Design review of a minibinder against an Activator of Hsp90 ATPase homologue 1/2-like protein

The target is Activator of Hsp90 ATPase homologue 1/2-like C-terminal domain-containing protein.

Target sequence: MGFTKTYLFVSFGREPANMKDYKKYFNIPALPEEVFAALTNPATIQLWTGERAEMSTEPGSEFSMWEDSIVGKNLEFEVGRKIVQQWYFGEDEEAPSIVTIILHPGKKGTDAELRHTNIPDEAYEDIVDGWQESYFGALIDFYKE

Starting binder, the first template: EEMSPKEQVRQTALALIAQVEDEEERERLLAIILTILYVLFGFKPAFRFYYYYGGKRRGPRRR

In silico complex, binder last:
Amino acid sequence: MGFTKTYLFVSFGREPANMKDYKKYFNIPALPEEVFAALTNPATIQLWTGERAEMSTEPGSEFSMWEDSIVGKNLEFEVGRKIVQQWYFGEDEEAPSIVTIILHPGKKGTDAELRHTNIPDEAYEDIVDGWQESYFGALIDFYKE
Amino acid sequence: EEMSPKEQVRQTALALIAQVEDEEERERLLAIILTILYVLFGFKPAFRFYYYYGGKRRGPRRR
Repeated sequence: MGFTKTYLFVSFGREPANMKDYKKYFNIPALPEEVFAALTNPATIQLWTGERAEMSTEPGSEFSMWEDSIVGKNLEFEVGRKIVQQWYFGEDEEAPSIVTIILHPGKKGTDAELRHTNIPDEAYEDIVDGWQESYFGALIDFYKE
Repeated sequence: EEMSPKEQVRQTALALIAQVEDEEERERLLAIILTILYVLFGFKPAFRFYYYYGGKRRGPRRR
């Protein structure tokens, strides 16, 4: 299946969007069910972030973390295993920025598989740093002994 | 096989916030718990998640 979307790119009559993807695994010393709850329960989110959050597990619901720094829409959940979200970066984006987090059982808790597509180039380094330091870095610090 | 002191505090904190339904009371409890985690174990969220986009900083305001 060699399907490509290159010709769709040419047909828009405007400059192509500069977007990047990010993929990384994070080992969290907590069970997948615990990690899932920490990502989806607003009060638990406040414990490891230190900031108020709006969050639920209802597909289609909007969410907010870090005083509206990270806002978006929940797309899909598999309880204890999978979270899919659209993250909003601005108006008029050509392609949605999609976050997929899959929680794999591991020897020392959870191997969280992160994939984040279509991150605007302008925000890319900040977002990658945020995933490493503030998101999964903070969550790991919350659970580590 | 026993839980560490930090693990015990964390589990207790999660159980306590799950029992509180009033939002204002939960906020006070969360503030107390975060202080305890900091004082006893040095846990403090080290970074706010912020980024620059369209020439503006998106993220929490400093206090």

All structures here are computed rather than measured, and each change in affinity is a prediction drawn from the modelled interface.

Variant 1 makes the swaps E27R, F47L and F49I. In the binder's second helix, E27 pairs with target Q46 and R52. In its loop, F47 rests on target E133, and F49 fills a pocket lined by target W66, I70, W87, I127 and Y135. Predicted affinity is far lower. The variant cannot be placed reliably, so contacts offer no explanation, though losing the pocket's ring is a plausible cause.

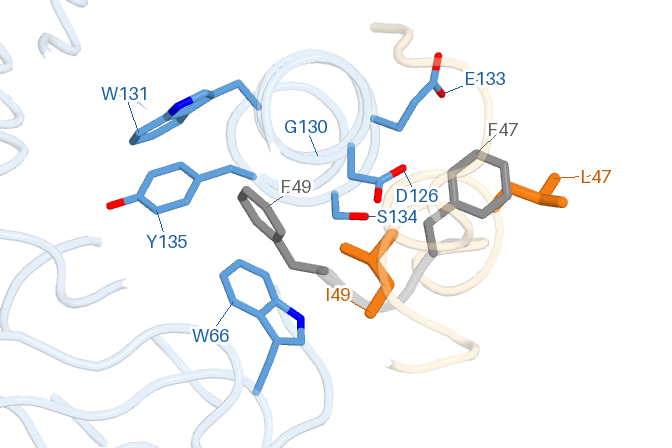
F49I and F47L overlaid on the template's pose near target W66, E133 and Y135, with old side chains gray, new ones orange and target residues blue. Each close-up shows one of several predicted models, with close polar atoms joined by dashes; the text goes by what most predictions agree on, which may be fewer bonds.

Variant 2 combines E7T, E27H and P45T. First-helix E7 lies near the like-charged target E145, E27 forms a salt bridge with target R52, and loop residue P45 rests on target T49. The result is a much lower predicted affinity. T7 gains a hydrogen bond to target E145, but H27 holds no steady contact and T45 only grazes the surface. Those losses probably outweigh the relief of charge repulsion.

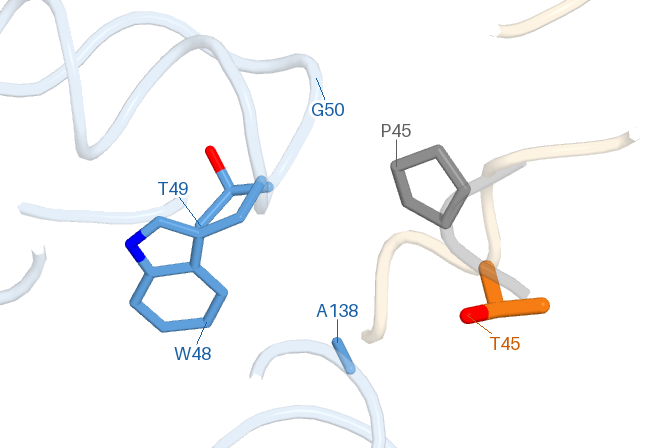
P45T beside target W48, T49, G50 and A138.

Variant 3 pairs E27Q, at the position facing target Q46 and R52, with A46T, at a loop position with no steady contact. Predicted affinity is higher, and this becomes the template. Q27 hydrogen-bonds to both target residues, suggesting that a neutral amide can stand in for the salt bridge. T46 still has no partner, but nearby F47 and F49 gain contacts with target S134, so either swap could be responsible.

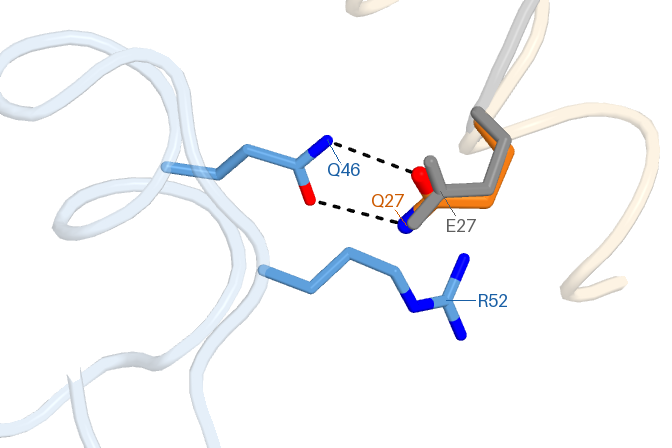
E27Q with target Q46 and R52.

Variant 4 brings L30I, F47R and R58Y. Second-helix L30 lies against target A43, Q46 and L47, F47 touches target E133 and S134, and second-strand R58 brushes target S69. With higher predicted affinity, this variant takes over as the template. I30 keeps the same partners, R47 adds a salt bridge to target E133, and Y58 touches target G90 while its backbone bonds to S69. The charge pair and a better-seated strand may both contribute.

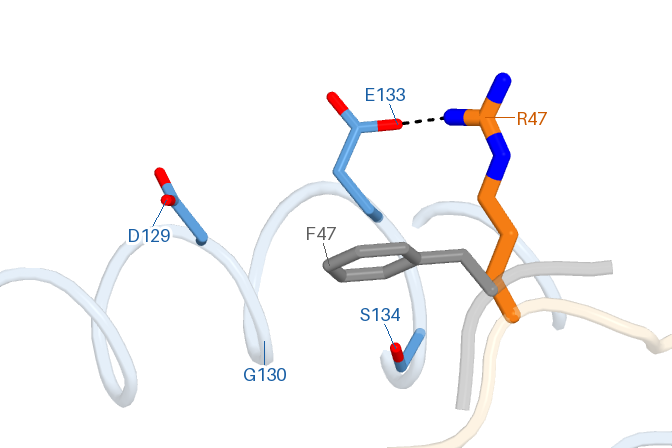
F47R beside target D129, G130, E133 and S134.

Variant 5 changes loop positions with T46G, R48A and P60R. T46 has no steady partner, R48 pairs with target E51, and P60 leans on target W66 and E67. Predicted affinity is about the same, so the template stays. A48 keeps the backbone bond to target S134 and touches W66, while R60 takes over the salt bridge to target E51. One arginine may simply compensate for the other.

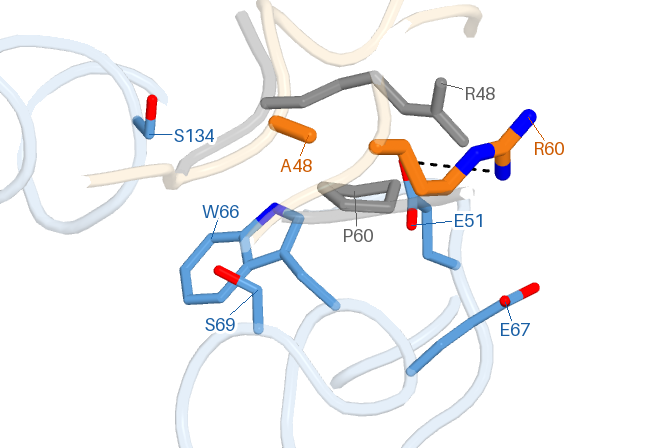
R48A and P60R with target E51, W66, E67 and S134.

Variant 6 carries F49L and Y51W. F49 occupies the aromatic pocket, and first-strand Y51 covers target I70, F89, A123, D126 and I127. Here predicted affinity is far lower. L49 no longer reaches target W87, I127 or Y135, and W51 loses target F89 and A123. Leucine seems too small for the pocket, and tryptophan may be a poor shape for the adjoining surface.

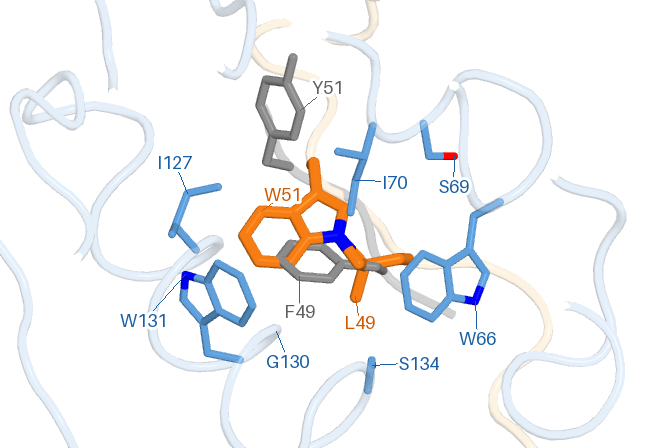
F49L and Y51W among target W66, I70, I127 and W131.

Variant 7 makes P45Y and Y51V. In this template P45 sits against target W48, T49 and G50, while Y51 spans the patch around target F89 and I127. Predicted affinity comes out lower. Both new side chains only skim the target, and the binder's backbone bonds to target S69 disappear. Valine probably lacks the reach of tyrosine, and removing proline may loosen the loop.

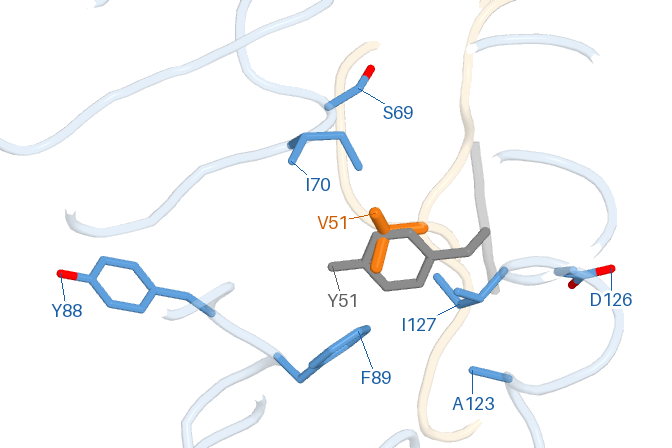
Y51V facing target I70, F89, A123, D126 and I127.

Variant 8 combines F49V, Y52N and G59F. F49 fills the pocket, first-strand Y52 bonds through its backbone to target D126, and loop residue G59 grazes target W66 and S69. The swaps leave predicted affinity much lower. V49 and N52 lose steady contact, and the binder shifts so that F59 enters the pocket. This suggests a strong preference for a ring there, although supplying it from elsewhere disturbs other contacts.

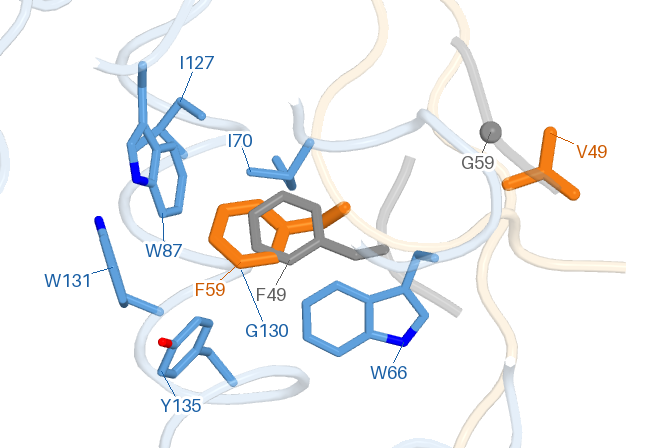
G59F and F49V at target W66, W87, I127 and Y135, with the old binder overlaid on the new pose.

Variant 9 has Q27Y, F49I and Y50N. Q27 contacts target Q46 and R52, F49 sits in the pocket, and its loop neighbour Y50 lightly touches target S69 and D126. Predicted affinity is far below the template's. Y27 keeps its partners but loses hydrogen bonding, and in a shifted pose I49 packs against only target W66 and S134. A short, branched side chain apparently cannot reach the pocket's depth.

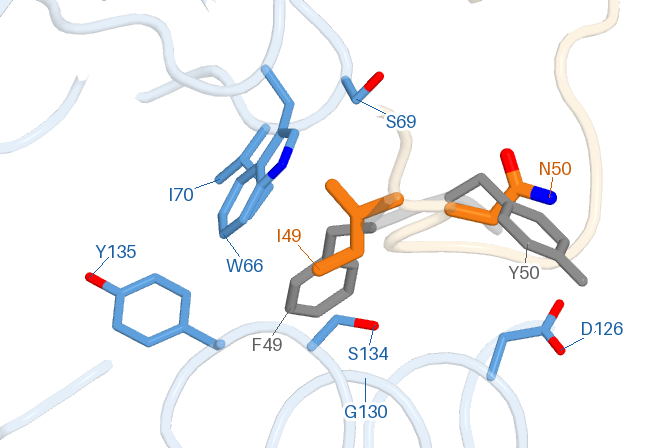
F49I and Y50N near target W66, S69, D126 and S134.

Variant 10 makes R48K, F49I and P60Y. R48 pairs with target E51, F49 holds the pocket, and P60 meets target W66 and E67. This gives a far lower predicted affinity. The binder moves, K48 makes no salt bridge, I49 retains only target W66, and Y60 lands on target E91. The vacated pocket is the likeliest cause, since variant 5 tolerates other swaps at positions 48 and 60.

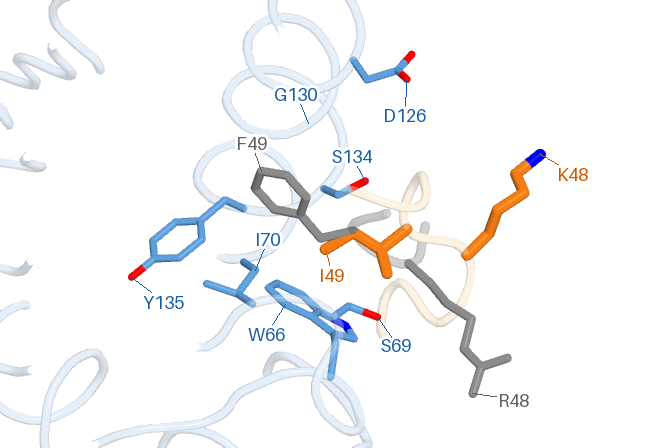
F49I and R48K near target W66, I70, S134 and Y135.

Variant 11 pairs R47Y with P60R. R47 forms a salt bridge with target E133, and P60 rests on target W66 and E67. Predicted affinity is essentially unchanged, and the template is kept. Y47 lies against target S134 and A138 and hydrogen-bonds to D141, while R60 pairs with target E67. The new contacts appear to balance those given up.

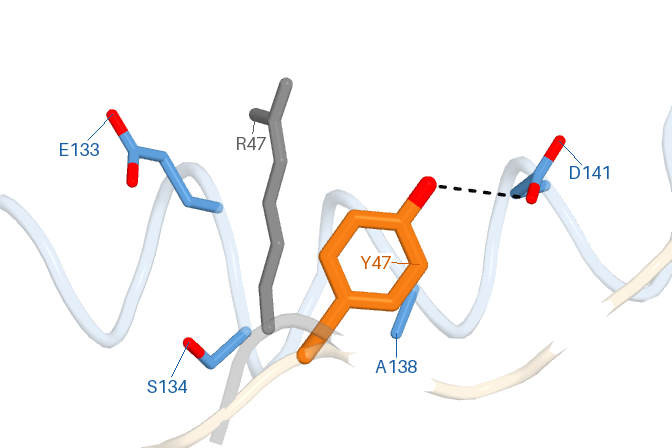
R47Y with target E133, S134, A138 and D141.

Variant 12 carries R10K and P45I. First-helix R10 lies along target F142 and Y143 and bonds to the F142 backbone, while P45 covers target W48 through G50. Predicted affinity is lower for this pair. K10 keeps the hydrogen bond but loses target Y143, and I45 loses target G50. Arginine's flat end may suit the aromatic surface better, and proline's rigidity may matter too.

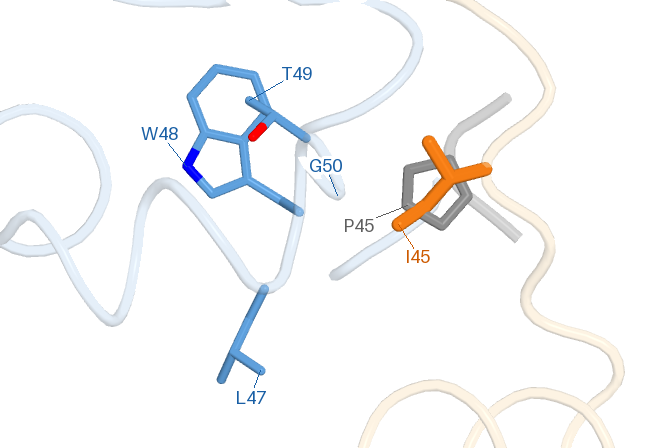
P45I against target L47, W48, T49 and G50.

Variant 13 brings R48E, F49Y and Y53R. R48 pairs with target E51, F49 is in the pocket, and first-strand Y53 covers target F89, G90, P120 and E122. Together they lower predicted affinity. Y49 preserves the pocket contacts and adds hydrogen bonds to the target backbone at I127 and W131. However, E48 loses the salt bridge and R53 keeps only target E122. The lost packing at position 53 is a plausible cause, though burying a hydroxyl could also carry a cost.

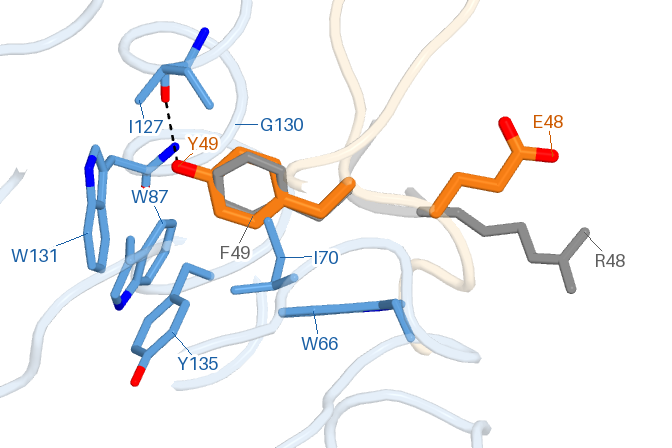
F49Y and R48E with target W66, W87, I127, W131 and Y135.

Variant 14 makes L14Y and R48G. First-helix L14 touches target T44, while R48 pairs with target E51 and bonds through its backbone to S134. Predicted affinity is higher, making this the template. Y14 packs against target L47 and hydrogen-bonds to E34, a combination that seems to suit the edge of a hydrophobic patch. G48 keeps the backbone bond, and T46 now engages target S134, although the salt bridges to target E51 and E133 are gone. Neither swap is tested alone.

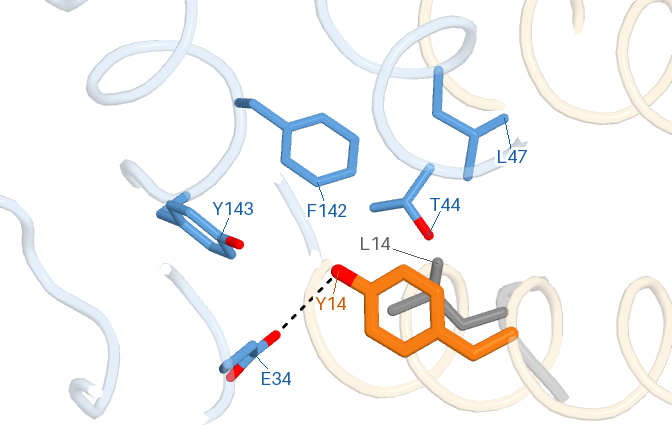
L14Y among target E34, T44, L47 and Y143.

Variant 15 combines Y14M, I17V and P45V. Y14 links target E34 and L47, I17 on the same helix also touches target L47, and P45 rests on target T49 and G50. The variant has lower predicted affinity. M14 and V17 contact target T44 and A43 instead, while V45 keeps proline's partners. Losing the hydrogen bond and the packing around target L47 may explain the drop, as may a looser loop.

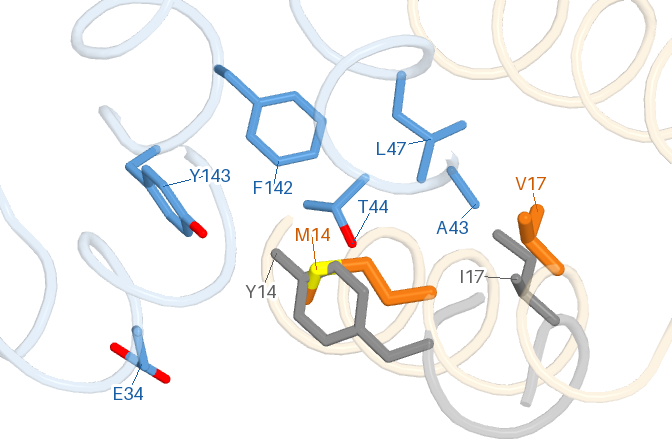
Y14M and I17V near target E34, A43, T44 and L47.

Variant 16 introduces Y52R and G59R. Y52 makes a backbone bond to target D126, and G59 brushes target W66, E67 and S69. Predicted affinity stays about level, so neither swap is carried forward. The binder's R52 and R59 form salt bridges with target D126 and E67, respectively, but T46 loses target S134. Surface charge pairs may gain little over their interactions with water.

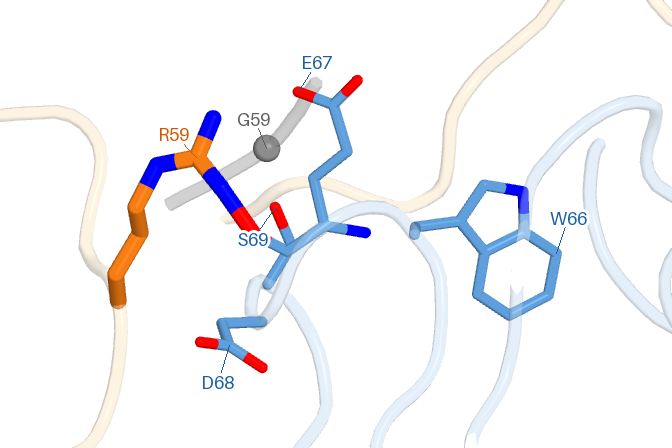
G59R near target W66, E67, D68 and S69, with the old binder overlaid on the new pose.

Variant 17 has K6E, Q11K and G59Q. In the first helix, K6 bonds to the target backbone at D141, F142 and K144, and Q11 bonds to target E34. G59 makes only glancing contact. Predicted affinity is much lower. K11 pairs with target E34 and Q59 bonds to the backbone of target E67, but E6 loses lysine's hydrogen bonds and sits against target E145. The charge reversal is the likely culprit, since the exposed carbonyls at a helix end favor a positive donor.

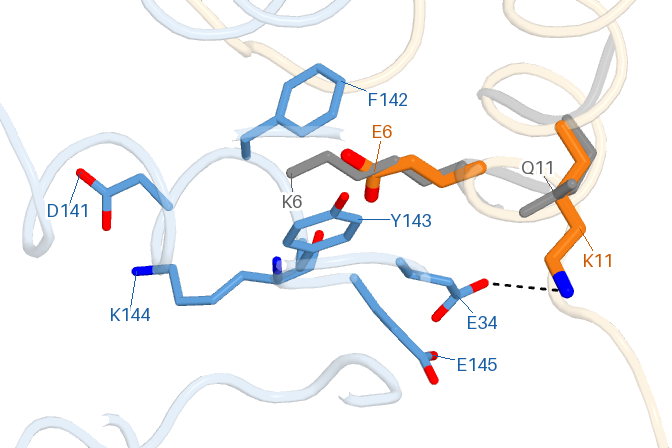
K6E and Q11K with target E34, D141, F142, K144 and E145.

The best design overall is variant 14, which carries L14Y, E27Q, L30I, A46T, F47R, R48G and R58Y. Its predicted affinity is far higher than the starting binder's, and its interface is modelled with confidence.

Final sequence: EEMSPKEQVRQTAYALIAQVEDEEERQRLIAIILTILYVLFGFKPTRGFYYYYGGKRYGPRRR

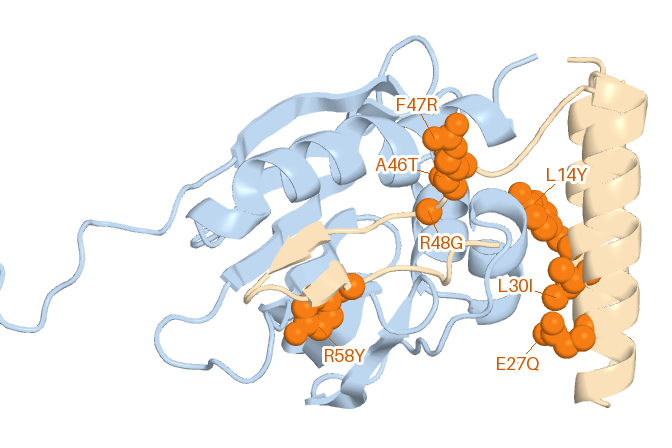
The final complex, with the target pale blue, the binder pale orange and side chains that differ from the start as orange spheres.

The predictions favor, most consistently, phenylalanine at binder position 49, in the pocket formed by target W66, I70, W87, I127 and Y135. Every variant with an aliphatic residue there has far lower predicted affinity, though each also carries other swaps. Beside the pocket, they favor tyrosines at 51 and 53 around target F89, with backbone bonds to target S69, E122, D126 and S134. On the binder's helices, they favor K6 and R10 against the end of the target's last helix, tyrosine at 14, a hydrogen-bonding residue such as glutamine at 27, and hydrophobic side chains at 17, 30, 33 and 34 around target L47.

Binder positions 47, 48 and 60 accept varied chemistry, and extra surface salt bridges do not reliably raise predicted affinity. The predictions argue against removing the ring at 49, replacing the tyrosines at 51 and 53, or placing an acid at 6. They also favor keeping proline at 45, since every variant that replaces it has lower predicted affinity.